# Substitutions in a minibinder against an SRPBCC family protein

Target, an SRPBCC family protein: MSDIIISDKQLSSSAYSAIINLPIEQVDIAEWLFNLPEAEYQRCCPPDHISAGSTTTDDGTRMSINVEMIGKTLMVQHYVAEVATSSLCRMVSTSDAFTPNGRTRVQVIWTLSVKKIDENTCEYTNSVVAHPTQEFLDFIAEHGTPFEEAAEARQRDGGNHNGRETPLFAASIERRARARQQAKAA

Starting minibinder: MAKPNEKLLELYREVLRELFDVDDEEDVDEIAEILARSISPAFLLSVFRQAGSDELYEKAGNAIAEVMNS

Backbone model:
């Protein structure tokens, strides 16, 4: 019940893209994400990316778990996959945010997609949208932070993080797709 | 086998000290090394969240955040 999402307010919205130099048929976003080794995740945005793994919800829906720094906030995220295909993953988390002022929670919607550019290249897009929970609104009110100030800080820190991670994610997707192709050829 | 990085080892040391009350530093170091090779912080935190121990989860998250901001 404490997970009331206030969807008509937006904390942040960022989207960054990068080129993958492979035919789109060789790219599998869901396969990449749900089999991403923790060490590879850590290399995809040092020092922000701390830990990652995957599991399922009790009813069998796939879940990507990560722990990362966004600015000074440690985010613990449980991304439940609403869509998980080779070209699109849309995942939703009510994430715990451990801030210098204490813990709160925000909704984060993480969308990974790829679209074809030509026969040998595709465009990967990393999109992150955050919405406050009622708990978050109470939290910032308790600490005297206006919503616009909190949203500006989240947009700045989240955008900085997402901008840095996006090309590294794309490179990881490409490397692992190439490795899969090489293993088939051997 | 790959050596865990120092931040990960420190995360597990804090978990052992704060959550499991391991008070022998030699044991803390030894067990943290084992945990860092075997258990991810992401999964450890998820277990605390699901187990319903808000106090333990809060302490673990705060400890990890403090290490990362130091």
């Amino acid at each position: 019940m404490s997970d009331i999402i206030i969807s008509d307010k937006q904390l942040s919205s960022s989207a960054y893209s990068a080129i993958i130099n492979l035919p789109i048929e060789q790219v599998d976003i869901a396969e990449w994400l749900f089999n991403l080794p923790e060490a590879e995740y850590q290399r995809c945005c040092p020092p922000d990316h701390i830990s990652a793994g995957s599991t399922t919800t009790d009813d069998g829906t796939r879940m990507s778990i990560n722990v990362e720094m966004i600015g000074k906030t440690l985010m613990v995220q449980h991304y439940v996959a609403e869509v998980a295909t080779s070209s699109l993953c849309r995942m939703v988390s009510t994430s715990d945010a451990f801030t210098p002022n204490g813990r709160t929670r925000v909704q984060v919607i993480w969308t990974l997609s790829v679209k074809k550019i030509d026969e040998n290249t595709c465009e990967y897009t990393n999109s992150v949208v955050a919405h406050p929970t009622q708990e978050f609104l109470d939290f910032i009110a308790e600490h005297g932070t206006p919503f616009e100030e909190a949203a500006e800080a989240r947009q700045r820190d989240g955008g900085n993080h997402n901008g840095r991670e996006t090309p590294l994610f794309a490179a990881s997707i490409e490397r692992r797709a190439r490795a899969r192709q090489q293993a088939k050829a051997a | 086998m790959a050596k865990p990085n120092e931040k990960l080892l420190e995360l597990y040391r804090e978990v052992l000290r704060e959550l499991f009350d391991v008070d022998d530093e030699e044991d803390v170091d030894e067990i943290a090394e084992i945990l860092a090779r075997s258990i991810s912080p992401a999964f450890l935190l998820s277990v605390f969240r699901q187990a319903g121990s808000d106090e333990l989860y809060e302490k673990a998250g705060n400890a990890i955040a403090e290490v990362m901001n130091s």

All structures and effects below came from prediction rather than measurement, and real binding may differ.

## Round 1: E58H + N69D

E58H + N69D was predicted to destabilize the complex severely. Binder Glu58 had formed a salt bridge with target Arg103, and binder Asn69 a hydrogen bond to the backbone of target Lys72. The variant could not be placed reliably, perhaps because histidine lacks the negative charge and aspartate the amide donor.

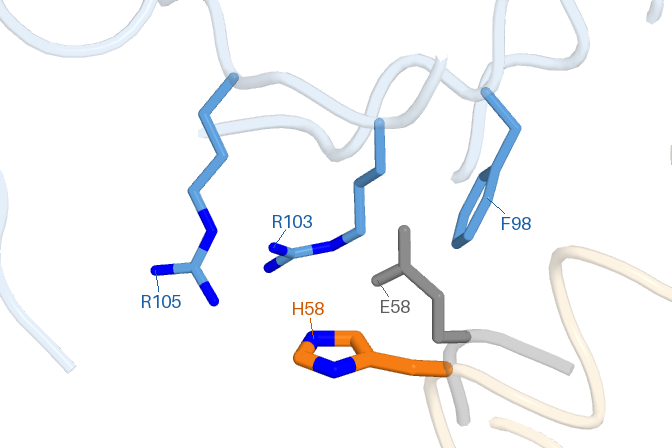
E58H near target Phe98, Arg103 and Arg105, with the old side chain gray, the new one orange and target residues blue. The close-ups each come from a single predicted structure, whose polar contacts are dashed; the discussion ignores those that don't recur across predictions.

## Round 2: P41K + R49N + A63D

P41K + R49N + A63D was expected to hurt. No dependable binding mode emerged. Binder Arg49 had hydrogen-bonded to target His78 and paired with target Asp96, a reach that short, neutral asparagine probably could not match, though the other substitutions may have contributed.

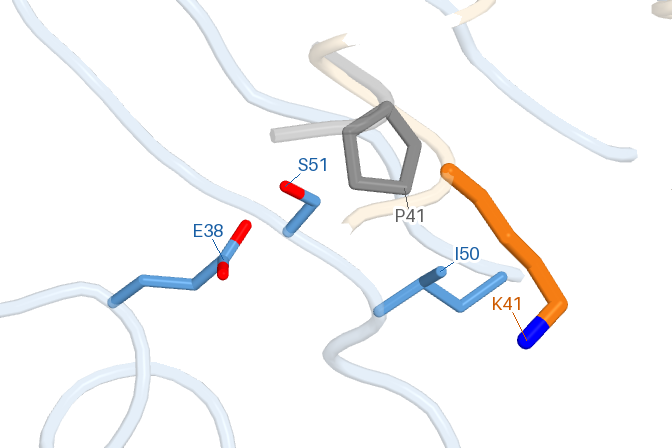
P41K beside target Glu38, Ile50 and Ser51.

## Round 3: F43L + L45V + M68I

With F43L + L45V + M68I, predicted stability was about unchanged. The binder shifted, its shorter Val45 no longer reached target Val67 and Val76, and its Ile68 kept target Met69 but lost Ile50. The contacts did not explain why these losses cost so little.

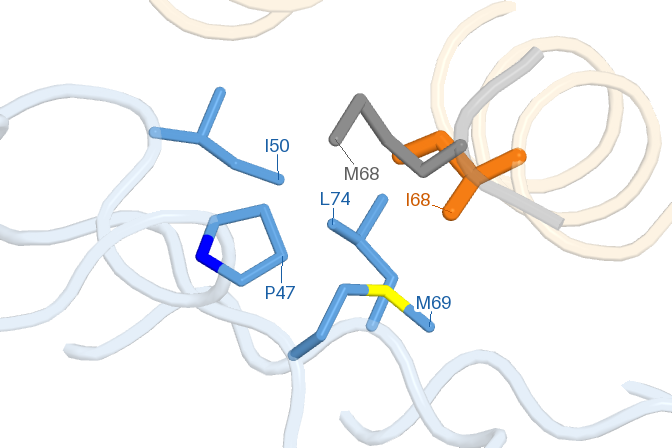
M68I among target Pro47, Ile50, Met69 and Leu74.

## Round 4: L45V + Y57H

L45V + Y57H was expected to give a weaker binder. Its placement was uncertain. Binder Tyr57 had hydrogen-bonded to target Asp96 and rested against Phe98. Since Val45 had just been tolerated, the smaller histidine ring was the likelier cause.

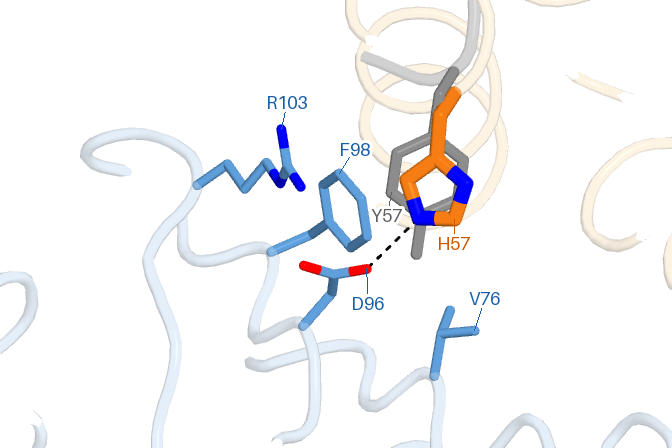
Y57H near target Val76, Asp96, Phe98 and Arg103.

## Round 5: R49H + Y57W + N62Y

R49H + Y57W + N62Y was expected neither to help nor to hurt. In a shifted pose, binder His49 lost arginine's links to target His78 and Asp96. Binder Trp57 kept the Asp96 hydrogen bond, while binder Tyr62 lay against target Phe98 and bonded to the Arg103 backbone. The larger aromatics may have offset the losses.

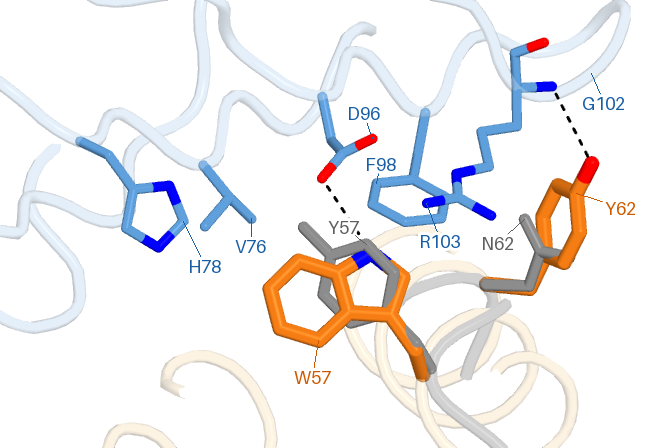
Y57W and N62Y with target Val76, His78, Asp96, Phe98 and Arg103.

## Round 6: L11H + R49K

L11H + R49K was predicted to destabilize the complex. No reliable arrangement was found. Lysine kept the charge at binder position 49 but lacked arginine's broad hydrogen-bonding head. Binder Leu11 had only grazed target Ile50, though replacing it might have disturbed the fold.

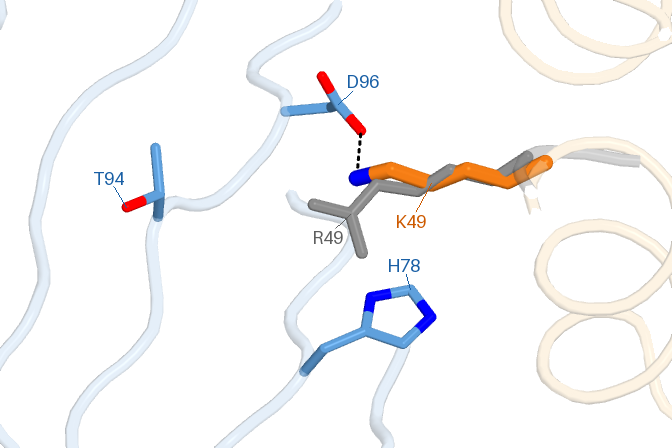
R49K facing target His78, Thr94 and Asp96.

## Round 7: L11E + L45R + Y57R + E58L

A much weaker binder was expected from L11E + L45R + Y57R + E58L. Charges replaced three largely nonpolar binder side chains, including the leucine against target Val67 and Val76, and the salt bridge to target Arg103 became impossible. Without a trustworthy pose, the causes could not be separated.

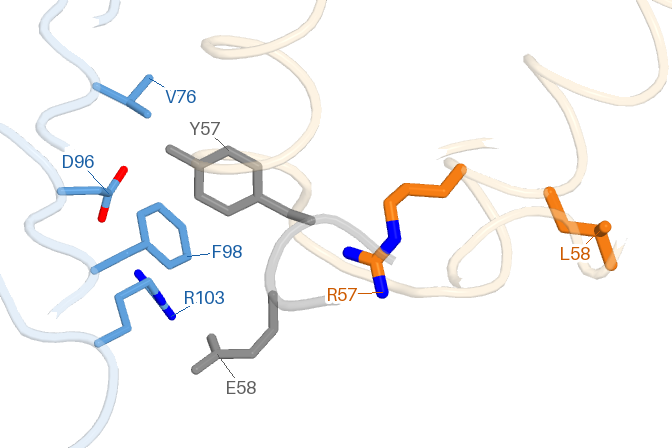
Y57R and E58L overlaid on the earlier pose, near target Val76, Asp96, Phe98 and Arg103.

## Round 8: E58V + G61P + A65M

E58V + G61P + A65M was expected to hurt badly. The model could not settle on a complex. The binder again lost its partner for target Arg103, and proline probably distorted helix 4 where it passed target Leu74 and Phe98.

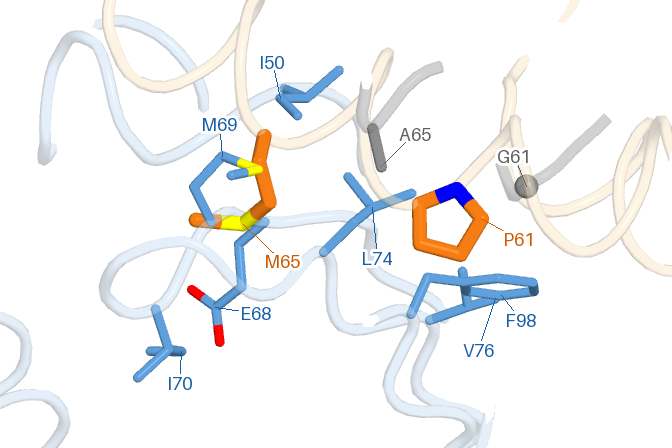
A65M and G61P overlaid on the earlier pose, near target Met69, Leu74, Val76 and Phe98.

## Round 9: P41K + F43N + A65L + M68E

P41K + F43N + A65L + M68E was predicted to stabilize the complex and became the incumbent. Binder Ala65 had reached only target Leu74, whereas Leu65 added Met69, Phe98 and Thr99, plausibly burying more nonpolar surface. Binder Lys41 made a backbone hydrogen bond to target Ser51, and binder Glu68 retained contact with target Ile50 and Met69. No substitution was isolated.

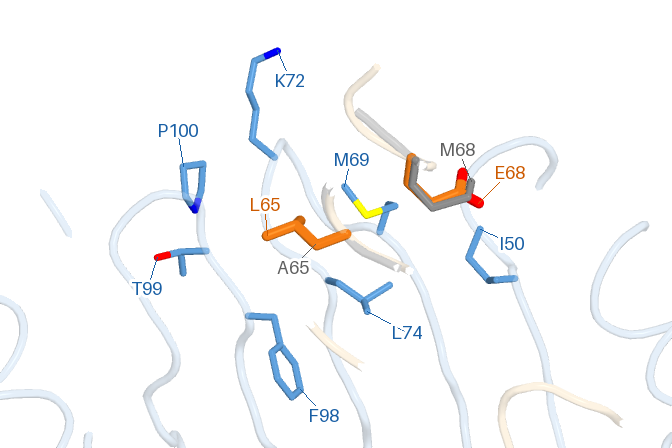
A65L and M68E with target Ile50, Met69, Leu74, Phe98 and Thr99.

## Round 10: S40D + A42I + I64Q

S40D + A42I + I64Q was expected to yield a far weaker binder than the new incumbent. Docking became unreliable. Binder Ala42 had fitted against target Ser51, Ala52 and Ile65, probably leaving little room for isoleucine. Binder Asp40 may also have repelled target Glu38, and Gln64 offered target Leu74 a more polar partner.

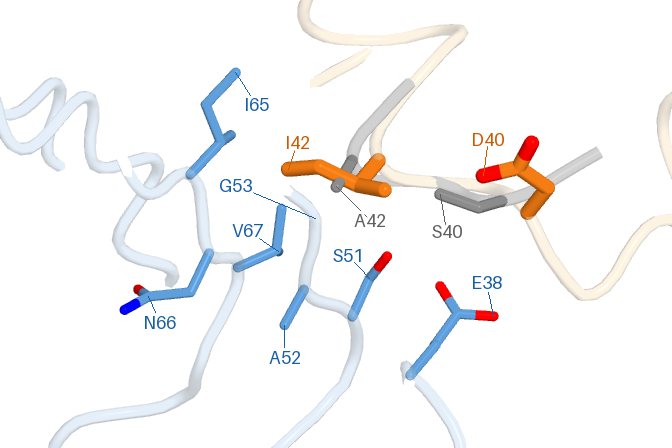
A42I and S40D beside target Glu38, Ser51, Ala52 and Ile65.

## Round 11: E68F + N69Y

E68F + N69Y was expected to hurt. Binder Phe68 touched the same target residues as glutamate had. Binder Tyr69 lay against target Lys72 and Pro100 but gave up asparagine's hydrogen bond to the Lys72 backbone. That loss may have outweighed the gains, including a salt bridge from binder Lys41 to target Glu38.

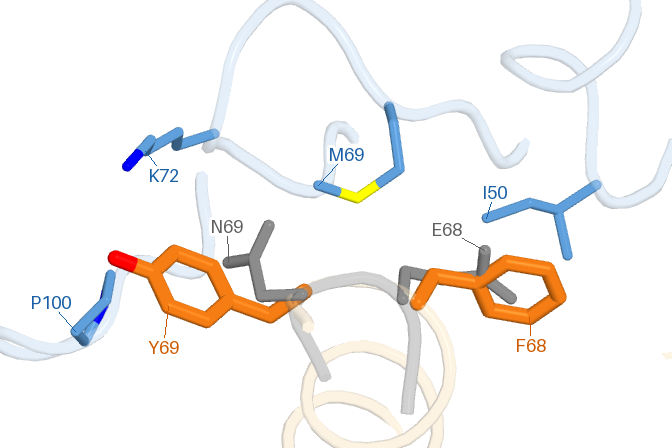
N69Y and E68F near target Ile50, Met69, Lys72 and Pro100.

## Round 12: K59E + A63I

K59E + A63I was expected to help, and both were carried forward. Neither helix 4 position touched the target consistently before or after, so the contacts offered no explanation. An effect on the binder's own fold or charge was possible.

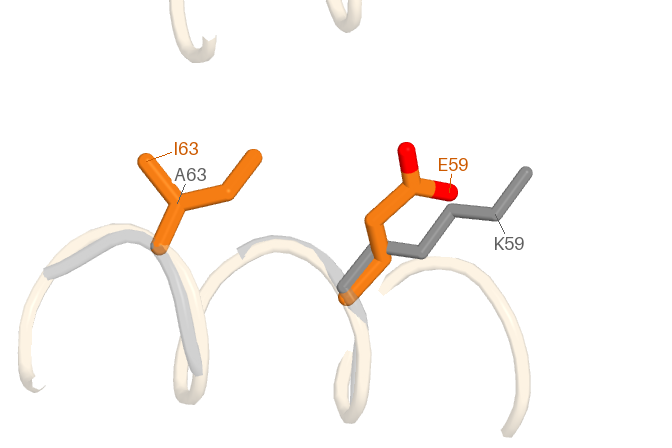
K59E and A63I, with no target residue close enough to draw.

## Round 13: R49M + I63D + I64Y + L65A

R49M + I63D + I64Y + L65A was predicted to destabilize the complex greatly. No credible pose remained. Binder Met49 could not replace arginine's hydrogen bond to target His78, Ala65 surrendered leucine's reach, and Tyr64 may have crowded target Leu74.

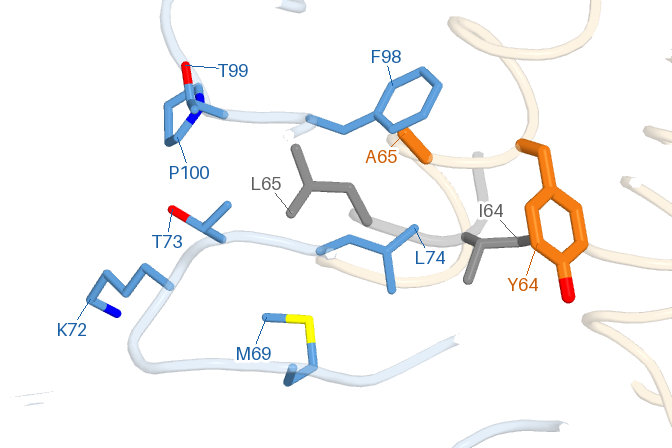
L65A and I64Y overlaid on the earlier pose, near target Met69, Leu74, Phe98 and Thr99.

## Round 14: A2M + I39G

A2M + I39G left predicted stability essentially unchanged and was not kept. Neither loop position engaged the target, although neighboring binder Ser40 gained hydrogen bonds to target Glu38 and Ser51.

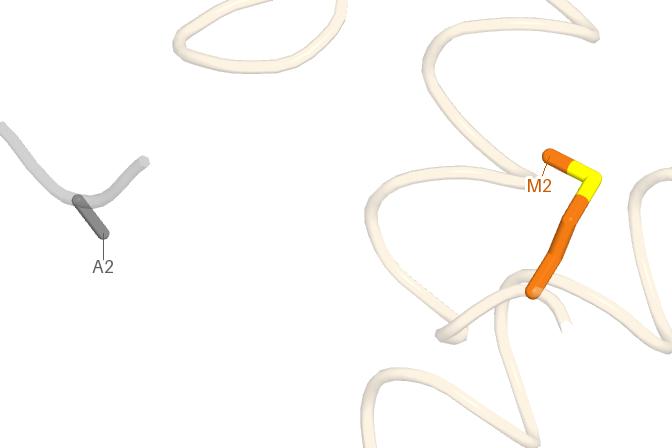
A2M, with the old binder overlaid on the new pose and no target residue close enough to draw.

## Round 15: S40V + K41E + L45F

S40V + K41E + L45F was expected to hurt considerably. The binder's position became indeterminate. Its Val40 lacked a hydroxyl for target Glu38 and Ser51, and its Glu41 brought negative charge toward Glu38. The effect of enlarging binder Leu45 could not be separated from these.

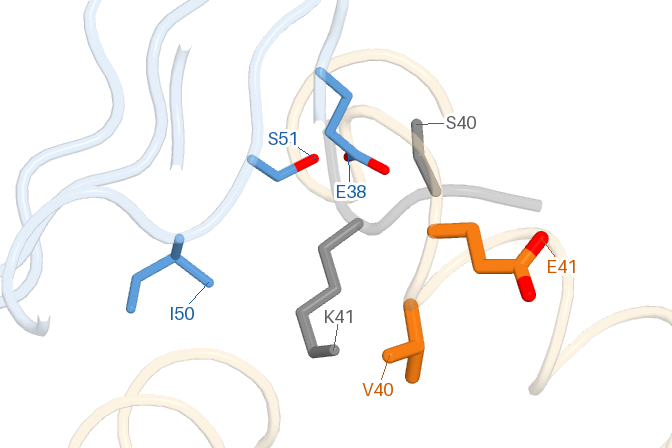
K41E and S40V overlaid on the earlier pose, beside target Glu38, Ile50 and Ser51.

## Round 16: A42L + L65M + E68R + N69H

A42L + L65M + E68R + N69H was expected to produce a much weaker binder. It had no convincing placement. As in round 10, a bulky residue replaced binder Ala42, suggesting crowding against the target strand. Changing binder Asn69 also put the bond to target Lys72 at risk.

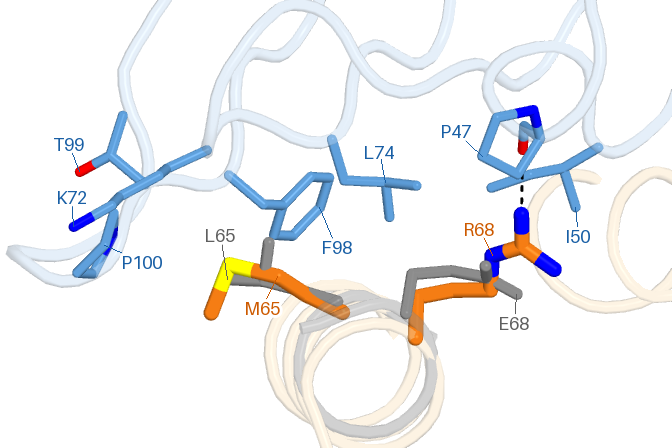
L65M and E68R near target Ile50, Lys72, Leu74 and Phe98.

## Round 17: I39G + L45F + N62D

I39G + L45F + N62D was predicted to stabilize the complex and replaced the incumbent. Binder Phe45 covered target Val67 and Val76, perhaps more fully than leucine, so it was probably not the problem in round 15. Binder Asp62 merely brushed target Phe98. Binder Ser40 gained the same hydrogen bonds as in round 14, where they had brought no clear benefit.

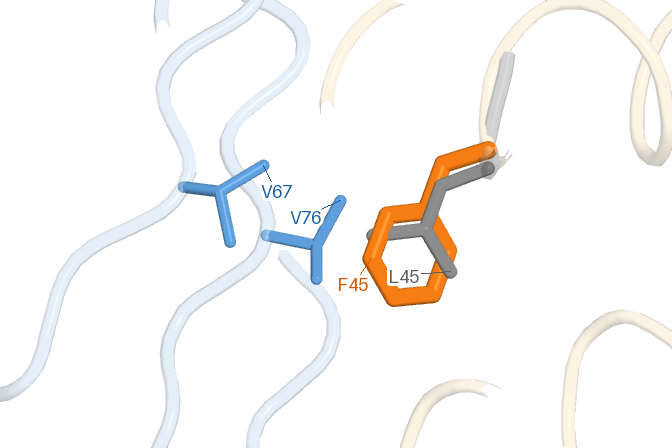
L45F against target Val67 and Val76.

## Round 18: N43Q + D54E + L65M

N43Q + D54E + L65M was expected to give a stronger binder and was adopted. Binder Met65 kept target Leu74, Phe98, Thr99 and Pro100 but lost Met69 and Thr73, while binder Glu54 came just within reach of target Arg103. These contacts did not clearly explain the gain, but suggested that Met65's companions had caused the setbacks in rounds 8 and 16.

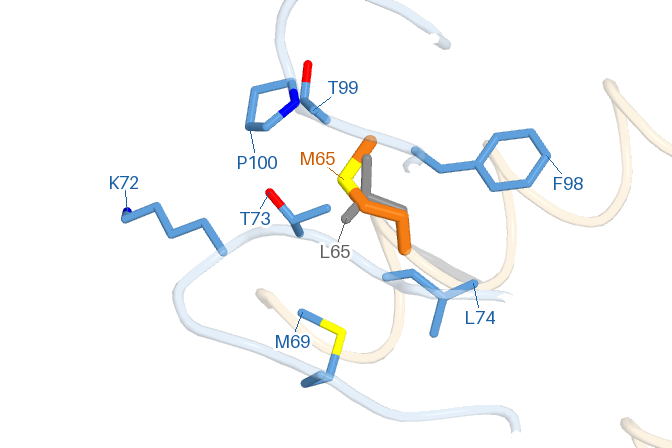
L65M among target Met69, Leu74, Phe98, Thr99 and Pro100.

## Final design

The round 18 design was the best overall, with a confidently modelled interface, and was expected to be a far stronger binder than the start.

Final sequence: MAKPNEKLLELYREVLRELFDVDDEEDVDEIAEILARSGSKAQLFSVFRQAGSEELYEEAGDIIMEVENS

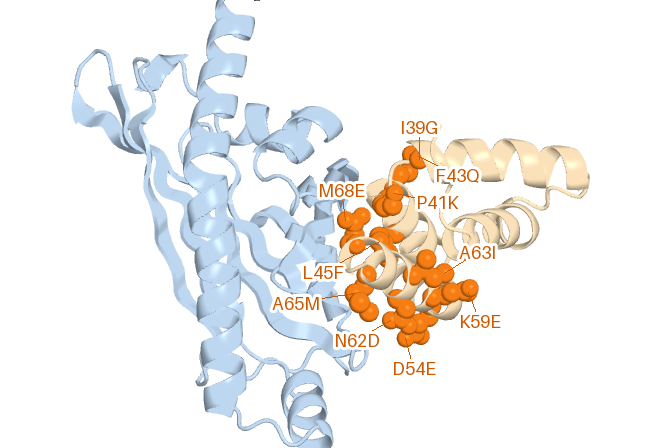
The final complex, with the target pale blue, the binder pale orange and side chains that differ from the start as orange spheres.

## What the target wants

Around binder helix 3, the predictions favored Ser40 for hydrogen bonds to target Glu38 and Ser51, a small Ala42 that let the backbone bond to Ser51, and leucine or phenylalanine at 45 over target Val67 and Val76. Binder Arg49 suited target His78.

On binder helix 4, they favored a large aromatic hydrogen-bond donor at 57 for target Asp96, Glu58 for target Arg103, and Asn69 for the backbone of target Lys72. Binder Ile64 and leucine or methionine at 65 covered the nonpolar patch around target Leu74.

The predictions disfavored variants with bulk at binder position 42, aspartate or valine at 40, charge at 45, proline at 61, or loss of Glu58 or Asn69. Because every round combined substitutions, these preferences remained inferences.